# Fitting a nanobody to the helices of YjbR

How can a few antibody loops grip a surface that mixes oily side chains with hydroxyl groups and charges? Burying carbon pays, but burying a polar group without a partner costs. That was the problem posed by a largely helical site on YjbR, a protein from Caulobacter.

Target: MTREHIMTPDAFSSLATRLSPAVKSHRVLDTVQFRLGGRAFATLGWPEAGRAVVKLSLKDQAAALALSDAVSVDASRPRNSGLTLIRLERIDDDAMAYILTAAFSEAYAKAARSQPARGRAATLGVG

Starting nanobody: DVQLVESGGGLVHPGGSLRLSCAASGRTLSLAIMGWFRQAPGKDREFVAAIWLRIGNTYYADSVQGRFTISRDNDKNSVYLQMNSLKPEDTAVYYCAARRTFSETFSSQDFYYWGRGTQVTVSS

Folding the sequences together gives this model.
Amino acid sequence: MTREHIMTPDAFSSLATRLSPAVKSHRVLDTVQFRLGGRAFATLGWPEAGRAVVKLSLKDQAAALALSDAVSVDASRPRNSGLTLIRLERIDDDAMAYILTAAFSEAYAKAARSQPARGRAATLGVG
Amino acid sequence: DVQLVESGGGLVHPGGSLRLSCAASGRTLSLAIMGWFRQAPGKDREFVAAIWLRIGNTYYADSVQGRFTISRDNDKNSVYLQMNSLKPEDTAVYYCAARRTFSETFSSQDFYYWGRGTQVTVSS
């Protein structure tokens, strides 16, 4: 029943960049980083072609692991890093969209925690 | 895919209050924004309020700023609109809407999921 299209690098990039106009892509060697405010929340092509890594809160990482067998913990990094590996050939569009939404949300939350309350005044320039 | 169901509309006197609810079901985990639009008879649908679900940022149309408050309960996949100090010009059908892209601009054309609407009537 899971007649899913294989997640392609182009589809991944489209999902990541369509999360917000504030998402910037940046090529680093053979990978593409997707950044919010200079903070990479997802990297396509890491650790190798056909894979990606995303940064998730630990709560969202647990949810992502339960959602798809394409998802694994990056055991080569600190345990509470939230770094989460994805096999593109094993993940469907809906699961990838969820995971990228969660990764963006974590990056946004970290950026907000790094700014004092006066930093939120910039959002008043809505538009 | 995603279904949105509004409730809480009704008839209220000027100066009164109402609380609208919108429950989302289906593939809700990647929703980025839920919000409210309204349409009065003979007018275009207009933005009222929105909230970034996982993040919490809130946005309001100028006409409702300070009178309406949007809030969320992510465990119930629901958003709420507390409407205080209601005026006759708030009379409209209120629609819940959702999208999967975060944005600070809120055009009805950018929202992909819509409820059927709930009537709010403010009258003496």

Nobody measured binding here; every structure and outcome came from a predictive model. Residues are numbered sequentially along each chain, without an antibody numbering scheme. Each variant was built on the best design so far, the reference, and compared with it.

## Asparagine in place of Ile55

We begin in the binder's CDR2, where Ile55 lay against the target's Ser105 and Tyr108. In the asparagine variant, the predicted interaction was greatly weakened, and no reliable pose emerged. An amide was probably a poor substitute for hydrocarbon beside that ring.

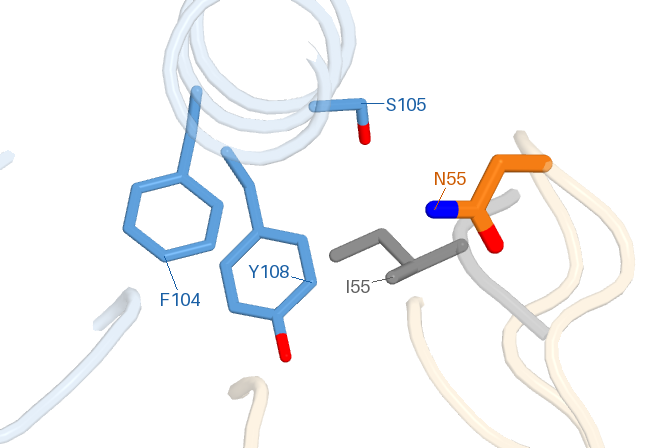
Asparagine (orange) in place of Ile55 (gray), with the target's Phe104, Ser105 and Tyr108 in blue. Only one of the repeated predictions is pictured each time, with dashes for its possible hydrogen bonds; the text counts only contacts that most of the models share.

## Leucine in place of Ile55

The same isoleucine, resting on Ser105 and Tyr108, next became its isomer. It seemed that leucine left predicted affinity higher, and this variant became the reference. Its partners were unchanged, so the contacts alone did not explain the gain.

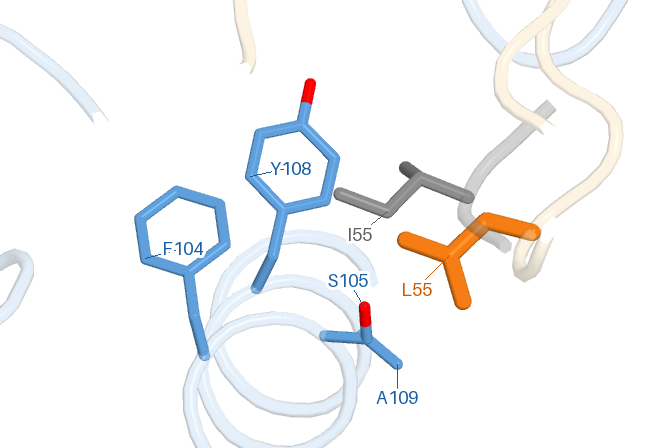
Leucine in place of Ile55, near the target's Ser105 and Tyr108.

## Leucine in place of Phe102

In CDR3, Phe102 touched the target's Thr101 and Phe104 and made a backbone hydrogen bond with its Leu19. For leucine, modelled binding was far lower. The packing partners remained, but the pose shifted, the hydrogen bond vanished, and the binder's Leu29 reached the target's Leu67. The flat ring may have helped hold the loop in register.

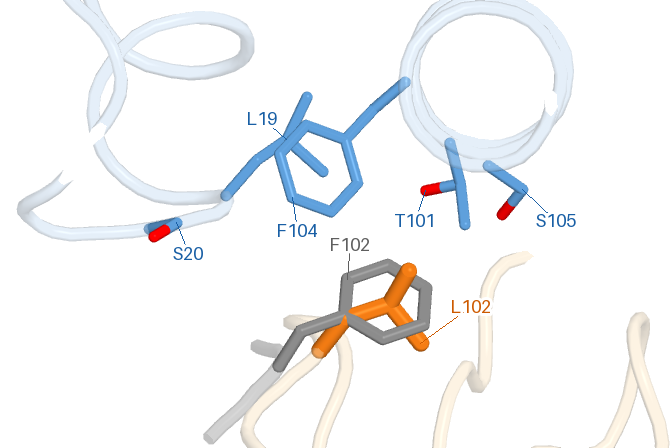
Leucine in place of Phe102, with the target's Leu19, Thr101 and Phe104.

## Tyrosine in place of Arg54

Arg54 of CDR2 formed a salt bridge with the target's Asp60 and lay along its Thr101, Ala102 and Ser105. As for tyrosine, the binder ended up binding much worse in the model, without a dependable pose. Losing the positive partner for Asp60 was a likely cause.

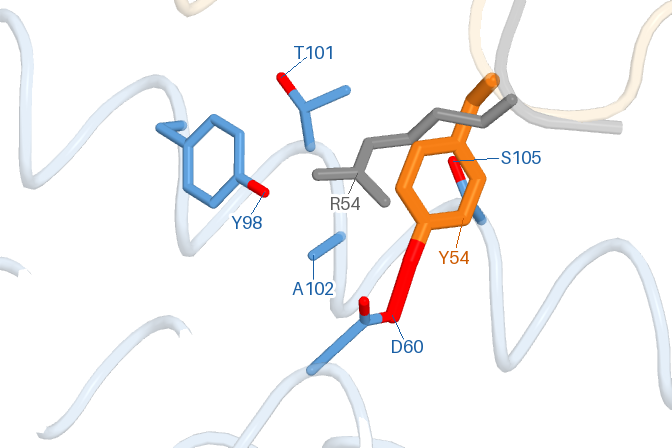
Tyrosine in place of Arg54, with the target's Asp60, Thr101, Ala102 and Ser105.

## Glutamine in place of Phe102

Back in CDR3, the reference still had Phe102 on the target's Thr101 and Phe104, its backbone bonded to Leu19. If tested, glutamine would be expected to come out far behind the reference. The model could not place it convincingly, perhaps because a flexible amide suited this greasy patch poorly.

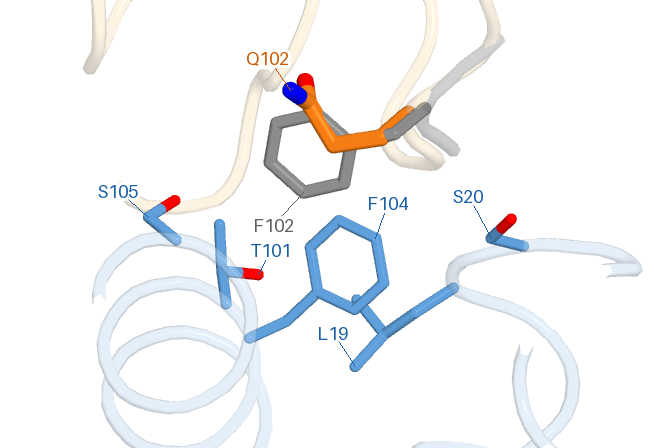
Glutamine in place of Phe102, laid onto the earlier pose beside the target's Leu19, Thr101 and Phe104.

## Arginine in place of Tyr59

Tyr59 of CDR2 only grazed the target's Tyr108. In silico, arginine lowered affinity. It brushed the target's Arg120 in a shifted pose, while the binder's Phe102 gained packing with Leu19. Bringing two positive charges together may have been the cost.

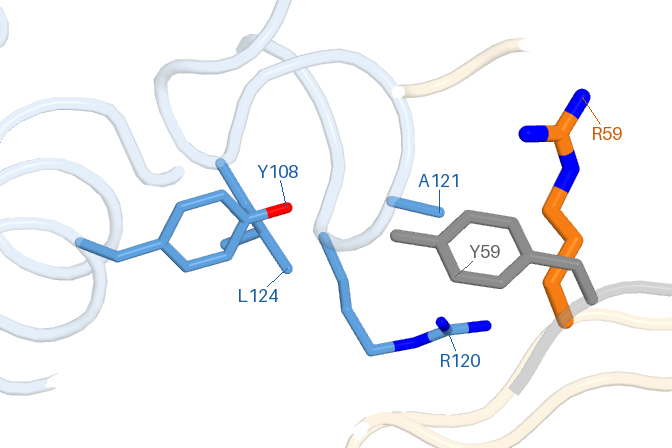
Arginine in place of Tyr59, near the target's Tyr108 and Arg120.

## Leucine in place of Glu104

Glu104 of CDR3 made a hydrogen bond with the target's Tyr108. In the leucine variant, the computed interaction was sharply weakened, and the pose became uncertain. Leucine could not accept that bond, which plausibly accounted for the loss.

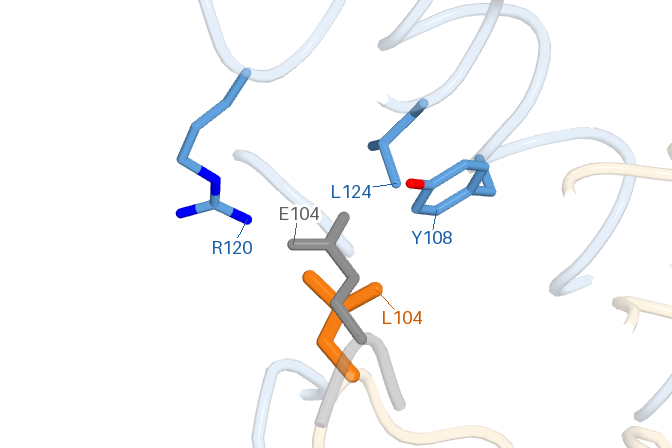
Leucine in place of Glu104, laid onto the earlier pose near the target's Tyr108 and Arg120.

## Tyrosine in place of Asn57

In the reference, Asn57 of CDR2 made only glancing contact with the target's Tyr108. Tyrosine appeared to leave predicted affinity higher, and the edit was carried forward alongside Leu55. The new ring leaned on the target's Tyr108 and Arg120, and as the pose adjusted, the binder's Phe102 settled against Leu19. A broad aromatic face probably covered surface that asparagine could not.

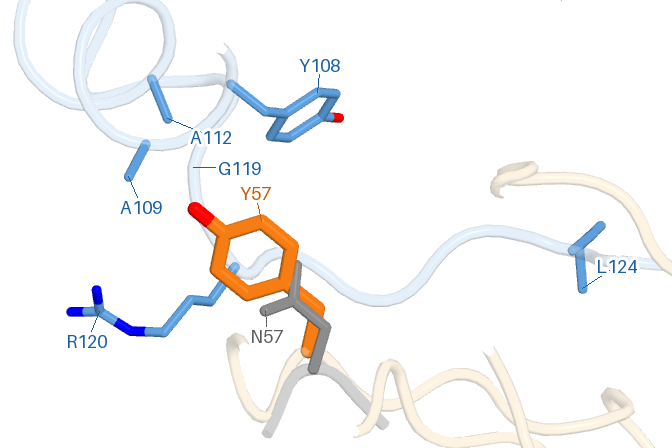
Tyrosine in place of Asn57, with the target's Tyr108 and Arg120.

## Aspartate in place of Tyr57

That tyrosine, lying against Tyr108 and Arg120, was then exchanged for an acid. For aspartate, predicted binding was much lower. The pose moved, and the short side chain scarcely reached Tyr108 and made no salt bridge with Arg120. Coverage apparently mattered more here than opposite charge.

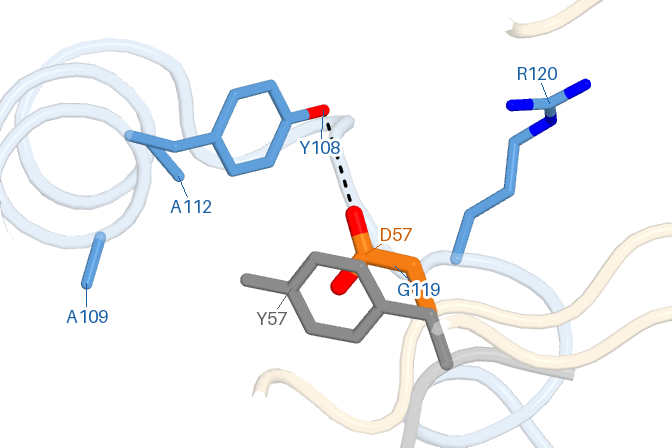
Aspartate in place of Tyr57, near the target's Tyr108 and Arg120.

## Proline in place of Phe102

The binder's Phe102 now touched the target's Leu19, Thr101 and Phe104, keeping its backbone bond. With proline, the binder ended up far worse in predicted binding. Proline still touched Leu19 and Phe104, but the bond disappeared, and the shifted binder lost contacts at Arg54 and Leu55 while gaining others at Leu29 and Trp52. Lacking both an aromatic ring and a backbone NH, proline probably could not anchor the loop.

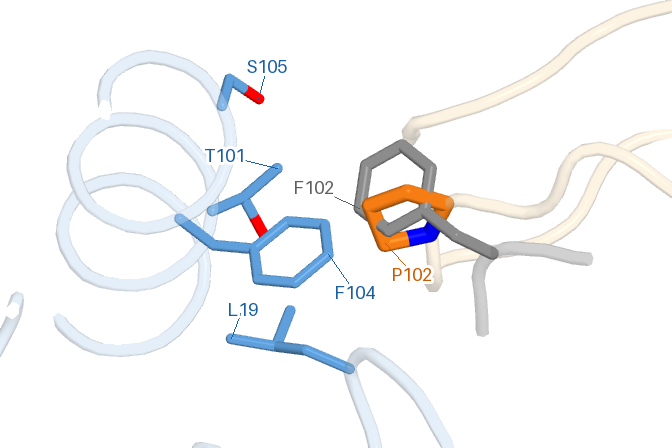
Proline in place of Phe102, with the target's Leu19, Thr101 and Phe104.

## Leucine in place of Arg100

Arg100 of CDR3 barely met the target's Leu19. In a test, leucine would be expected to fall behind the reference. It did pack against the target's Arg18, so the contacts offered no clear reason for the decline.

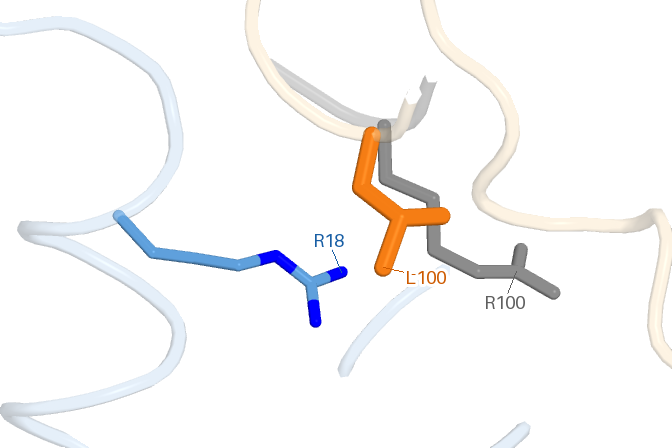
Leucine in place of Arg100, beside the target's Arg18.

## Leucine in place of Phe102, with Tyr57 present

This edit returned on the newer reference, where Phe102 contacted the target's Leu19, Thr101 and Phe104. In silico, leucine reduced affinity, though less severely than before. The pose shifted, the backbone bond to Leu19 survived, and another formed to the target's Ser20, but the side chain packed only on Phe104. Extra hydrogen bonding seemingly could not replace the ring.

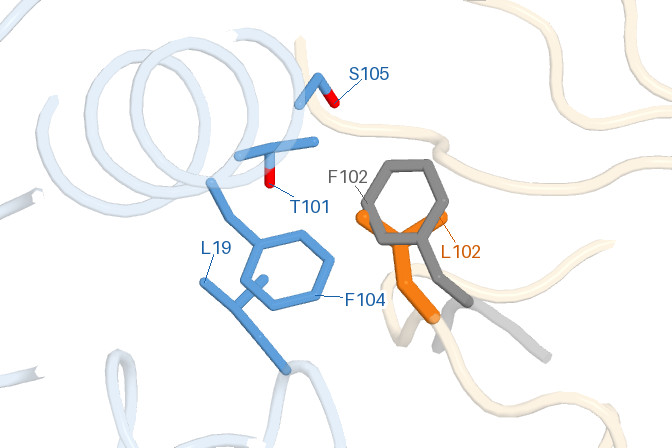
Leucine in place of Phe102, beside the target's Leu19, Thr101 and Phe104.

## Tyrosine in place of Phe102

This edit added just a hydroxyl to the ring that sat against the target's Leu19, Thr101 and Phe104. In the tyrosine variant, the modelled interaction was greatly weakened. It kept the backbone bond and gained a hydrogen bond to the target's Ser105, yet the pose moved and packing on Leu19 was lost. The spot may have been too snug for an extra polar atom.

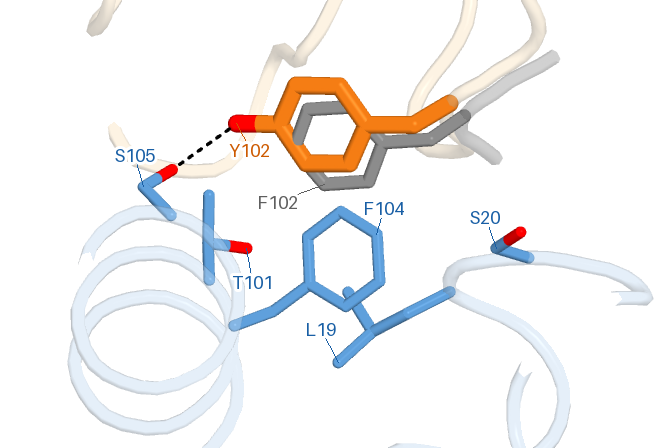
Tyrosine in place of Phe102, with the target's Leu19, Phe104 and Ser105.

## Valine in place of Trp52

Trp52 of CDR2 rested on the target's Tyr108. Valine seemed to leave predicted affinity far lower. It found no lasting contact, and in the altered pose the binder's Glu104 lost its bond to Tyr108 and Leu55 slid from Ser105 to Ala109. The large indole had probably braced its neighbours too.

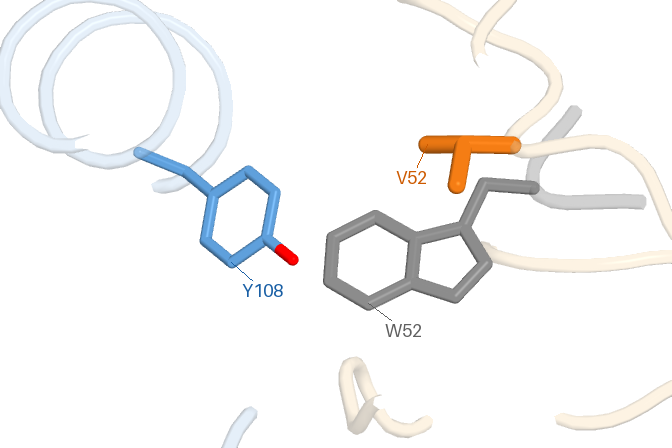
Valine in place of Trp52, beside the target's Tyr108.

## Isoleucine in place of Ala32

Ala32 of CDR1 had no consistent contact with the target. For isoleucine, computed binding was higher, and this variant became the reference. The longer side chain reached the target's Thr101 and Phe104, probably filling a gap. The pose shifted as well: the binder's Trp52 gained packing on Phe104 and Ser105 and a hydrogen bond to Ser105, while Leu55 left Tyr108 and Phe102 stopped packing on Leu19 and Thr101.

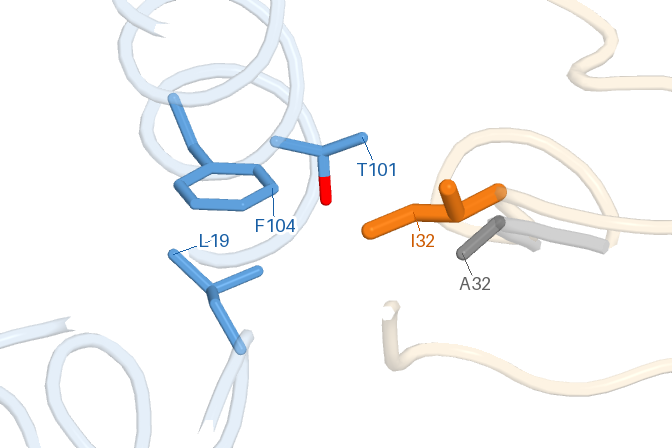
Isoleucine in place of Ala32, with the target's Thr101 and Phe104.

## Phenylalanine in place of Leu55

The binder's Leu55 now sat on the target's Ser105 and Ala109. As for phenylalanine, the binder ended up with much poorer predicted binding. The ring touched the same residues, but the pose changed and Trp52 lost its hydrogen bond to Ser105. The extra bulk may have pushed CDR2 out of place.

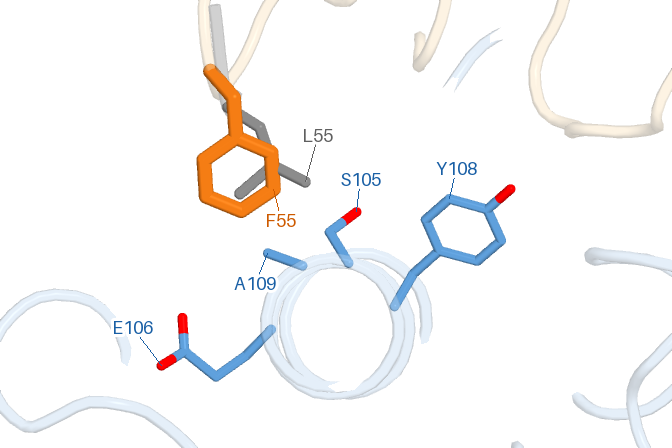
Phenylalanine in place of Leu55, near the target's Ser105 and Ala109.

## What this target wants

The best design combined isoleucine in place of Ala32, leucine in place of Ile55 and tyrosine in place of Asn57. It was predicted to bind far better than the starting nanobody, with a confidently modelled interface.

Final nanobody: DVQLVESGGGLVHPGGSLRLSCAASGRTLSLIIMGWFRQAPGKDREFVAAIWLRLGYTYYADSVQGRFTISRDNDKNSVYLQMNSLKPEDTAVYYCAARRTFSETFSSQDFYYWGRGTQVTVSS

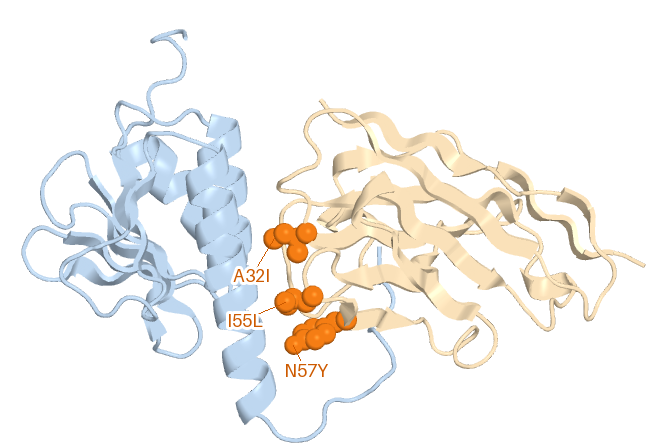
The final complex, with the target pale blue, the binder pale orange and the changed side chains as orange spheres.

The predictions favored well-fitted nonpolar cover along the target's helix from Thr101 to Ala109. On the binder, that meant isoleucine at 32, tryptophan at 52, a medium aliphatic side chain at 55, tyrosine at 57 and, in preference to every replacement tried, phenylalanine at 102, with its backbone bonded to the target's Leu19.

They also favored keeping polar anchors: the binder's Arg54 for the target's Asp60, and its Glu104 for Tyr108 and, in the final model, Arg118. The binder's Arg27 paired with the target's Asp94 but was never varied. Tyr59 and Arg100 were better left alone despite their faint contacts.

The changes to avoid, by these predictions, were removing those anchors, shrinking the aromatic residues, putting an amide or a bulky ring at 55, and bringing positive charge toward the target's Arg120. A new contact alone was no guarantee, since several variants gained one and still fared worse in the model.